# Shaping a nanobody against a Chondromyces STAS/SEC14 domain-containing protein

The target, a STAS/SEC14 domain-containing protein from Chondromyces: MIEDSFGKHHLRYTAPALIEFTVRGPISEQDAVGITGFITEHTRTQPDVLVLVDVTEMGSMSPGARKLAAVSAEQVAYRVLAFHGASFQTRLLVTLTIGAMRLLSDSNHEVRFFKSPTEARTWIEARHHALYAAVPTRRSGTF

The starting nanobody, numbered sequentially rather than by an antibody scheme: EVQLVESGGGLVQAGGSLRLSCVASGIGANLGQMAWYRQPPGNERDWVATIVKDFPVYADSVKGRFTVSRDNAKNTLYLQMNSLEPEDTATYYCWDFGRGIWGQGTLVTVSS

A model of the two together, with the target as the first chain:
Amino acid sequence: MIEDSFGKHHLRYTAPALIEFTVRGPISEQDAVGITGFITEHTRTQPDVLVLVDVTEMGSMSPGARKLAAVSAEQVAYRVLAFHGASFQTRLLVTLTIGAMRLLSDSNHEVRFFKSPTEARTWIEARHHALYAAVPTRRSGTF
Amino acid sequence: EVQLVESGGGLVQAGGSLRLSCVASGIGANLGQMAWYRQPPGNERDWVATIVKDFPVYADSVKGRFTVSRDNAKNTLYLQMNSLEPEDTATYYCWDFGRGIWGQGTLVTVSS
């Protein structure tokens, strides 16, 4: 498990391919550089990347930060993005950002919103386990 | 097997300019998400600038003075540093996010 912070935002990496991202306040371009860099660095070799995002305290996201997230998505094999704590405004912002990611990266990933942080965590941890523990002669965290 | 090699560092007076290069060897492919970091003497590495495709992002301390760019045909990342200040003195490193590798660094010293 590896953790880091960029501005007030917190990230946790759990091998082989789970990222937990806690948003606290506005996301600047500099924050987005750190966030996208952390995700790319720790998941660059994984075929199915899962991200759990707590957006309860999410503020605005600059146009540059949104664009950087979208263009950076080409370098990460996102499979699942699970969100909890979204207000109506936050859900719109997230949906627009994900739309841009799909257009720029041609990605095919699942997006889910949960009302409960516990439900979101339980669900994505089960998905993470299923994707990486299903092979009888398992390959370790490198593909 | 893949290496990043920085060059272009040196001694320059305040207000001067330098252009750093980072050449990726042994890959034969396009650069992905790349960054410049710097490590001032006795301090941790600080982020300077990132480029993804043709979209650059800069640390506030260098905005308007530094320009990151790349030449994909040469697998080379550039950092044009203008209006240098003594606080810019550091070893400058390039970083390849997709490969998880650092260059060896190039020393920039800005005198008063």
């Amino acid at each position: 498990m590896i953790e880091d912070s960029f501005g007030k935002h917190h990230l946790r990496y759990t091998a082989p391919a789970l990222i937990e991202f806690t948003v606290r306040g506005p996301i600047s371009e500099q924050d987005a550089v750190g966030i996208t860099g952390f995700i790319t660095e720790h998941t660059r070799t994984q075929p199915d990347v899962l991200v759990l995002v707590d957006v309860t305290e999410m503020g605005s996201m600059s146009p540059g930060a949104r664009k950087l997230a979208a263009v950076s998505a080409e370098q990460v094999a996102y499979r699942v993005l699970a969100f909890h704590g979204a207000s109506f405004q936050t859900r719109l912002l997230v949906t627009l950002t994900i739309g841009a990611m799909r257009l720029l990266s041609d990605s095919n990933h699942e997006v889910r919103f949960f009302k409960s942080p516990t439900e979101a965590r339980t669900w994505i941890e089960a998905r993470h386990h299923a994707l990486y523990a299903a092979v009888p002669t398992r390959r370790s965290g490198t593909f | 097997e893949v290496q990043l090699v920085e060059s272009g560092g040196g001694l320059v007076q305040a207000g001067g300019s330098l252009r750093l290069s980072c050449v990726a060897s042994g890959i034969g492919a396009n650069l992905g998400q790349m960054a410049w970091y710097r490590q001032p003497p006795g301090n941790e590495r600080d982020w300077v600038a990132t480029i993804v495709k043709d979209f650059p992002v800069y640390a506030d301390s260098v905005k308007g003075r530094f320009t990151v760019s790349r030449d994909n045909a040469k697998n080379t990342l550039y950092l044009q540093m203008n209006s240098l200040e003594p606080e810019d003195t550091a070893t400058y490193y390039c970083w390849d996010f997709g490969r998880g590798i650092w260059g060896q660094g190039t020393l920039v010293t800005v005198s008063s």

Every structure and binding outcome here is computed, and none has been measured.

## CDR1 and its neighboring loops

What does p.Leu31Ile+p.Gln33Arg do in the binder's CDR1, where Leu31 has no steady contact and Gln33 hydrogen-bonds to target Thr36?

It is predicted to weaken binding, so the starting nanobody remains the working design. The variant cannot be placed reliably on the target. Arginine may be too long or too charged here, though neither swap is isolated.

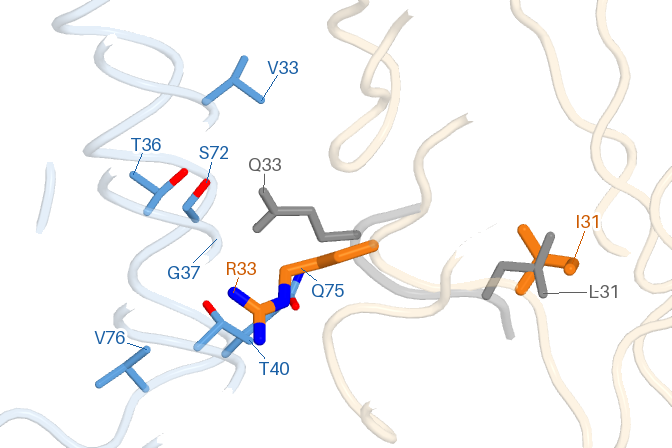
The p.Leu31Ile+p.Gln33Arg variant overlaid on the earlier pose, with old side chains gray, new ones orange, and target residues including Thr36 and Gln75 blue. These views use one predicted model apiece and draw its polar contacts as dashes; some don't hold up in repeat predictions, and the text doesn't count them.

In CDR2, Val52 rests against target Leu68 and Val71, and Phe55 against target Gly64, Lys67 and Leu68. How does p.Val52Ser+p.Phe55Asn fare?

It underperforms in silico and is dropped. Its position on the target is uncertain, plausibly because small polar side chains cover this helix's nonpolar face poorly.

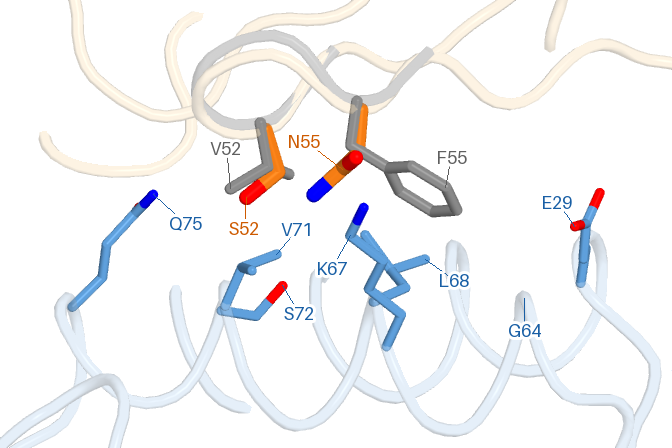
The p.Val52Ser+p.Phe55Asn swaps on the earlier pose, beside target Gly64, Lys67, Leu68 and Val71.

What follows from p.Gln33Ser+p.Gly100Gln, which replaces the partner of target Thr36 and a CDR3 glycine grazing target Arg44?

The pair is predicted to diminish binding and is set aside. No dependable complex emerges. Serine may be too short to reach the target, or the loop may need glycine's flexibility.

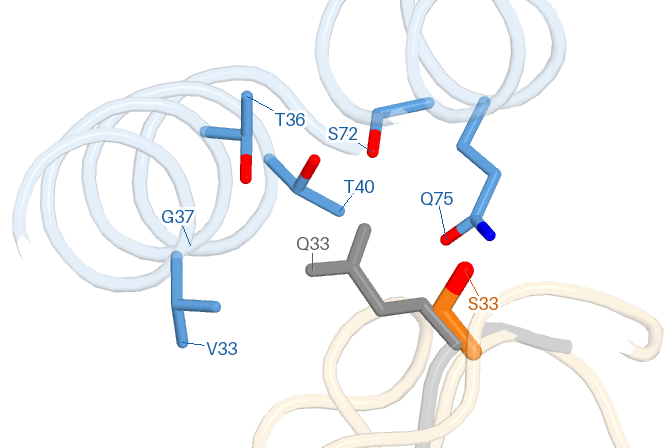
The p.Gln33Ser swap on the earlier pose, near target Thr36 and Thr40.

## CDR3 and the target around Gly37 and Arg44

Binder Phe97 lies against target Gly37. What is the effect of p.Phe97Trp?

Predicted binding is about the same, so Phe97 stays. Tryptophan also covers Gly37, while binder Phe55 picks up target Val71. Glycine leaves a flat patch on a helix, which probably accepts either ring system.

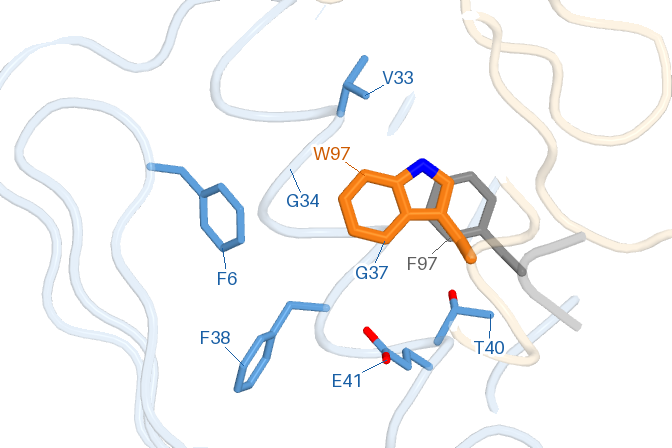
The p.Phe97Trp swap by target Val33, Gly37 and Glu41.

Binder Gly98 only brushes target Thr40 and Arg44. How does p.Gly98Ala compare?

It roughly matches the working design in silico and is not kept. Ala98 makes a backbone hydrogen bond to Arg44, and binder Phe55 again reaches target Val71. A methyl group seems tolerated, but the added contacts bring no clear benefit.

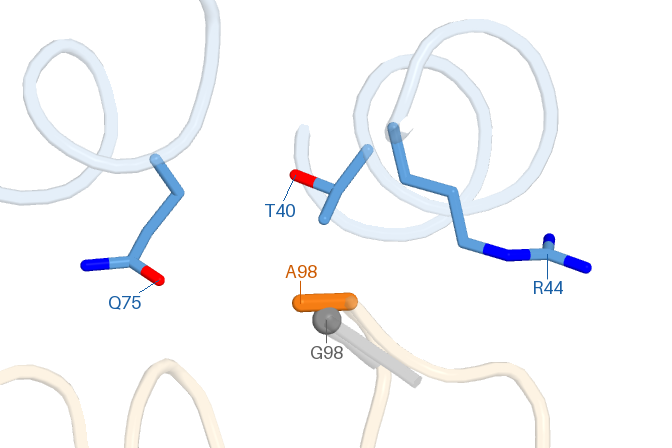
The p.Gly98Ala swap near target Thr40, Arg44 and Gln75.

## CDR1 and CDR3 near Thr36 and Gln75

What happens with p.Gly32Asn+p.Gln33Leu, given that binder Gly32 skims target Gln75 and binder Gln33 hydrogen-bonds to target Thr36?

This variant is predicted to boost binding greatly and becomes the working design. Leu33 settles against target Leu68, while Asn32 lightly meets target Val71 and Glu74. Binder Phe97 gains Thr36, binder Thr50 and Val57 lose their packing against target Val33, and binder Phe55 loses Leu68. Burying leucine against leucine may outweigh the lost hydrogen bond, although Asn32 could contribute.

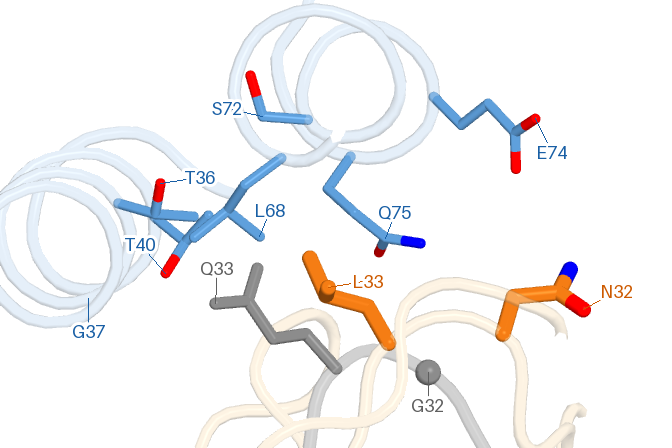
The p.Gly32Asn+p.Gln33Leu swaps among target Thr36, Leu68, Glu74 and Gln75.

Binder Phe97 now covers target Val33, Thr36 and Gly37, and binder Arg99 grazes target Arg44 and Gln75. What does p.Phe97Gln+p.Arg99Trp bring?

In silico it underperforms by a wide margin and is discarded. The model finds no trustworthy placement. Losing the ring over Gly37 is a likely cause, but tryptophan's bulk could also interfere.

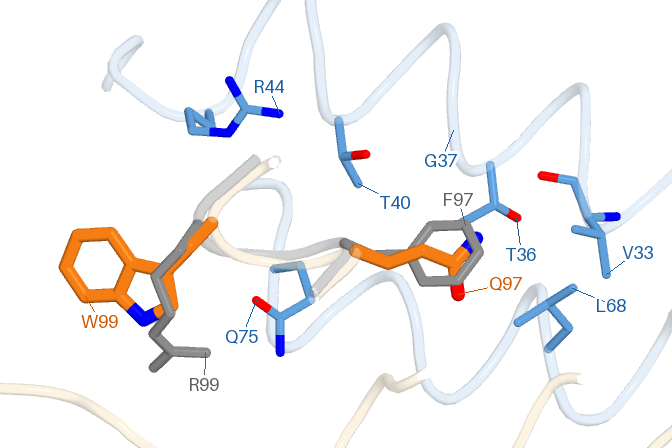
The p.Phe97Gln+p.Arg99Trp swaps on the earlier pose, with target Val33, Gly37, Arg44 and Gln75.

Binder Gly98 now has a backbone hydrogen bond to target Arg44, beside the glancing contacts of binder Arg99. How does p.Gly98Gln+p.Arg99Lys perform?

It is predicted to weaken binding sharply and is not adopted. Gln98 keeps the backbone bond and both packs against and hydrogen-bonds to target Gln75, while Lys99 brushes Arg44. Binder Lys63 gains a salt bridge to target Glu29, but binder Phe97 loses target Thr36. These contacts do not readily explain so large a drop.

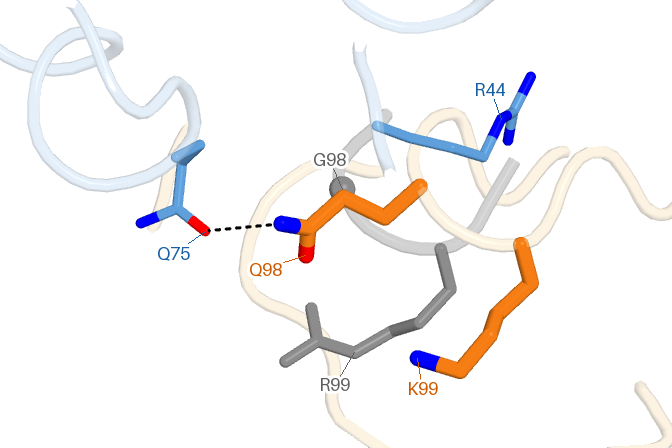
The p.Gly98Gln+p.Arg99Lys swaps beside target Arg44 and Gln75.

## CDR2 and the target around Glu29 and Gly64

Binder Val57 sits against target Glu29 and Gly64, and binder Tyr58 just reaches Glu29. What comes of p.Val57Tyr+p.Tyr58His?

The variant heavily underperforms in silico, leaving the working design unchanged. Its binding geometry is uncertain. A rigid ring may not fit at position 57, though the histidine could also be responsible.

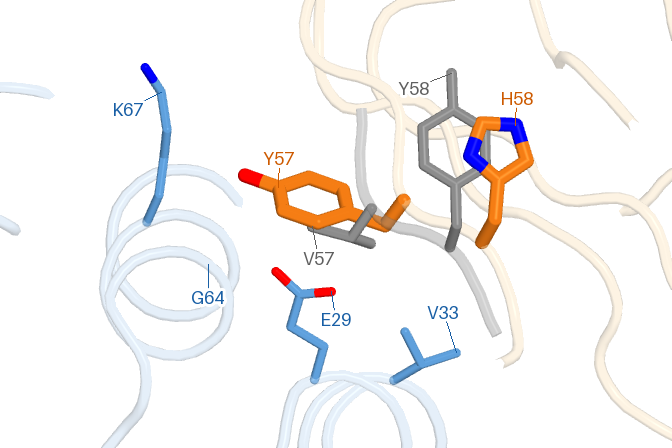
The p.Val57Tyr+p.Tyr58His swaps near target Glu29, Val33 and Gly64.

What about p.Asn32Lys+p.Val57Ala, which changes that same valine and the CDR1 asparagine skimming target Val71 and Glu74?

Together they are predicted to diminish binding greatly, and neither is kept. No reliable arrangement appears. Alanine may leave a gap by target Glu29 and Gly64, but the lysine's share is unknown.

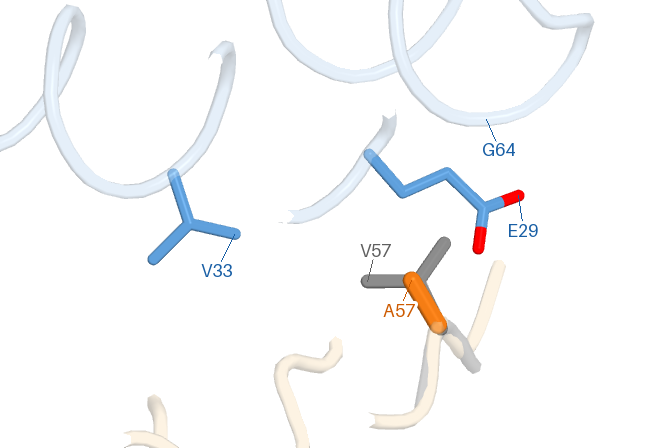
The p.Val57Ala swap on the earlier pose, by target Glu29, Val33 and Gly64.

Binder Thr50 is in marginal contact with target Val33, and binder Gly98 has its backbone bond to target Arg44. Where does p.Thr50Met+p.Gly98Lys lead?

It underperforms severely in silico and is dropped. The complex is too uncertain for its contacts to be read. Both swaps lengthen small residues, so crowding at either site is plausible.

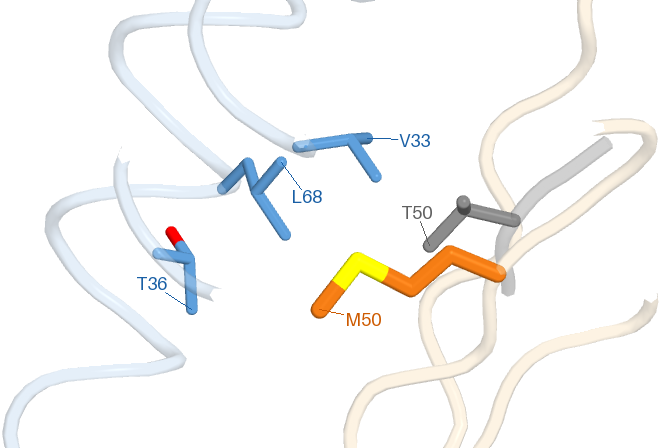
The p.Thr50Met swap near target Val33, Thr36 and Leu68.

Binder Leu31 still lacks a steady contact, while binder Phe55 leans on target Gly64 and Lys67. What does p.Leu31Thr+p.Phe55Tyr do?

It is predicted to strengthen binding, and both swaps enter the working design. Tyr55 keeps the same partners and Thr31 finds no steady one, so the contacts leave the gain unexplained. Added polarity might suit either position if it is partly exposed to water.

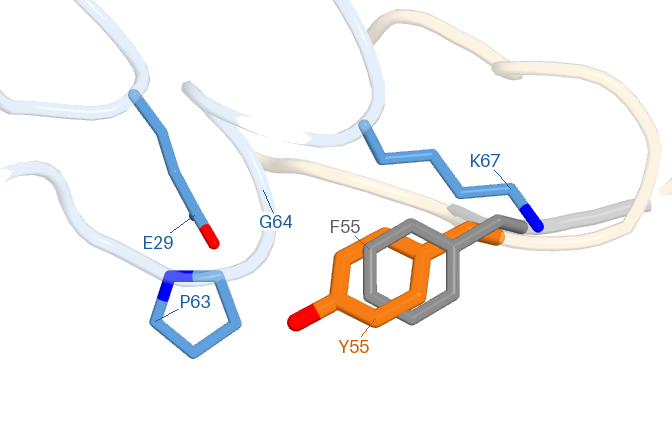
The p.Phe55Tyr swap beside target Pro63, Gly64 and Lys67.

## The surface between Val33 and Leu68

With binder Thr50 still only grazing target Val33, how does p.Thr50Arg fare?

The swap is predicted to weaken binding drastically, so Thr50 stays. The nanobody has no convincing placement. Taken with the methionine variant, this suggests little room for a long side chain, and burying a charge would add to the cost.

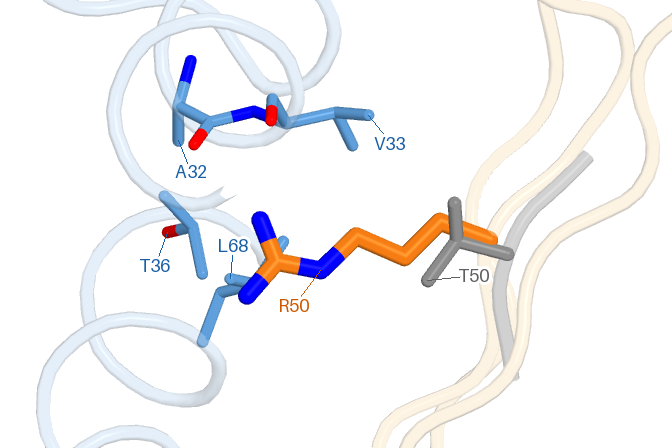
The p.Thr50Arg swap on the earlier pose, facing target Val33, Thr36 and Leu68.

Binder Leu33 now nestles against target Leu68 and Gln75. What results from p.Leu33Thr?

This variant greatly underperforms in silico, and Leu33 is retained. No reliable complex is found. Threonine is shorter and more polar, so it probably cannot fill the space by Leu68. As a lone swap, it supports a role for leucine in the earlier paired gain.

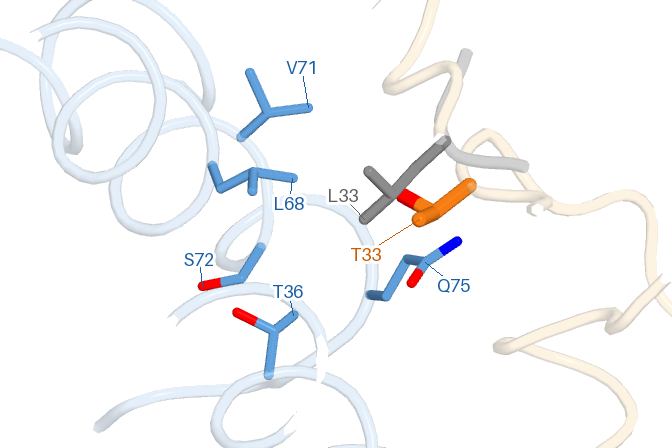
The p.Leu33Thr swap on the earlier pose, near target Leu68, Ser72 and Gln75.

Binder Val57 now rests against target Glu29. What does p.Val57Leu change?

It outperforms the working design in silico and replaces it. Leu57 keeps Glu29 and reaches target Gly64 and Leu68, while binder Leu33 gains target Ser72. Leucine seems to offer reach that valine and alanine lack, without tyrosine's rigid bulk.

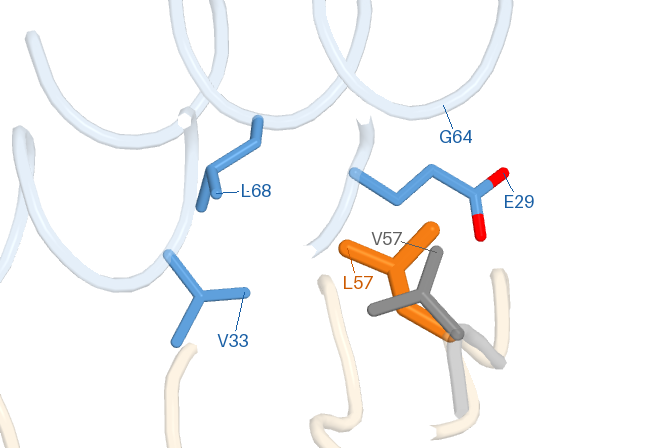
The p.Val57Leu swap among target Glu29, Val33, Gly64 and Leu68.

## The whole interface

The best design carries p.Leu31Thr+p.Gly32Asn+p.Gln33Leu+p.Phe55Tyr+p.Val57Leu. It far outperforms the starting nanobody in silico, and its interface is modelled with confidence.

Its sequence: EVQLVESGGGLVQAGGSLRLSCVASGIGANTNLMAWYRQPPGNERDWVATIVKDYPLYADSVKGRFTVSRDNAKNTLYLQMNSLEPEDTATYYCWDFGRGIWGQGTLVTVSS

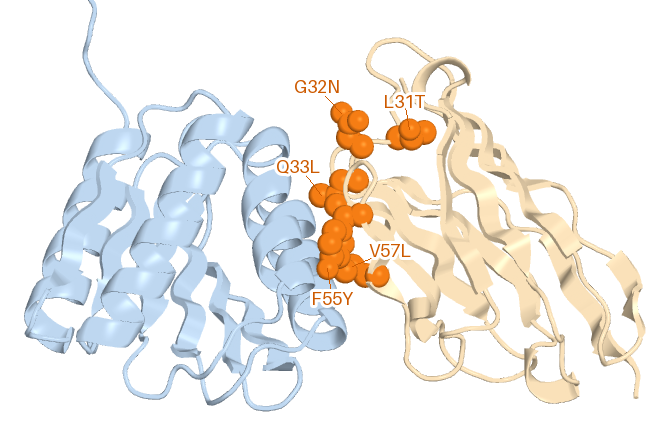
The final complex, with the target pale blue, the binder pale orange and side chains that differ from the start as orange spheres.

The predictions favor a binder that covers the target's helices with nonpolar side chains of well-matched size. The clearest evidence is for leucine at binder positions 33 and 57, both meeting target Leu68. Binder Val52 extends this cover across target Lys67, Leu68 and Val71. Aromatic rings appear to suit the helical glycines, with binder Tyr55 over target Gly64 and binder Phe97 over target Gly37, where tryptophan also seems tolerated.

Around these, framework Trp47 lies against target Gln30 and Val33, and binder Lys53 forms a salt bridge with target Glu74. Binder Arg99 makes a backbone hydrogen bond to target Arg44 and also hydrogen-bonds to target Gln75. No variant tests these contacts in isolation.

The predictions argue most directly against threonine at binder position 33 and arginine at 50. More tentatively, since the swaps come in pairs, they disfavor other polar residues at 33, small or polar replacements for the nonpolar surfaces at 52, 55 and 97, a tiny or aromatic residue at 57, and long side chains at 50 or 98. Extra polar contacts alone do not ensure better predicted binding.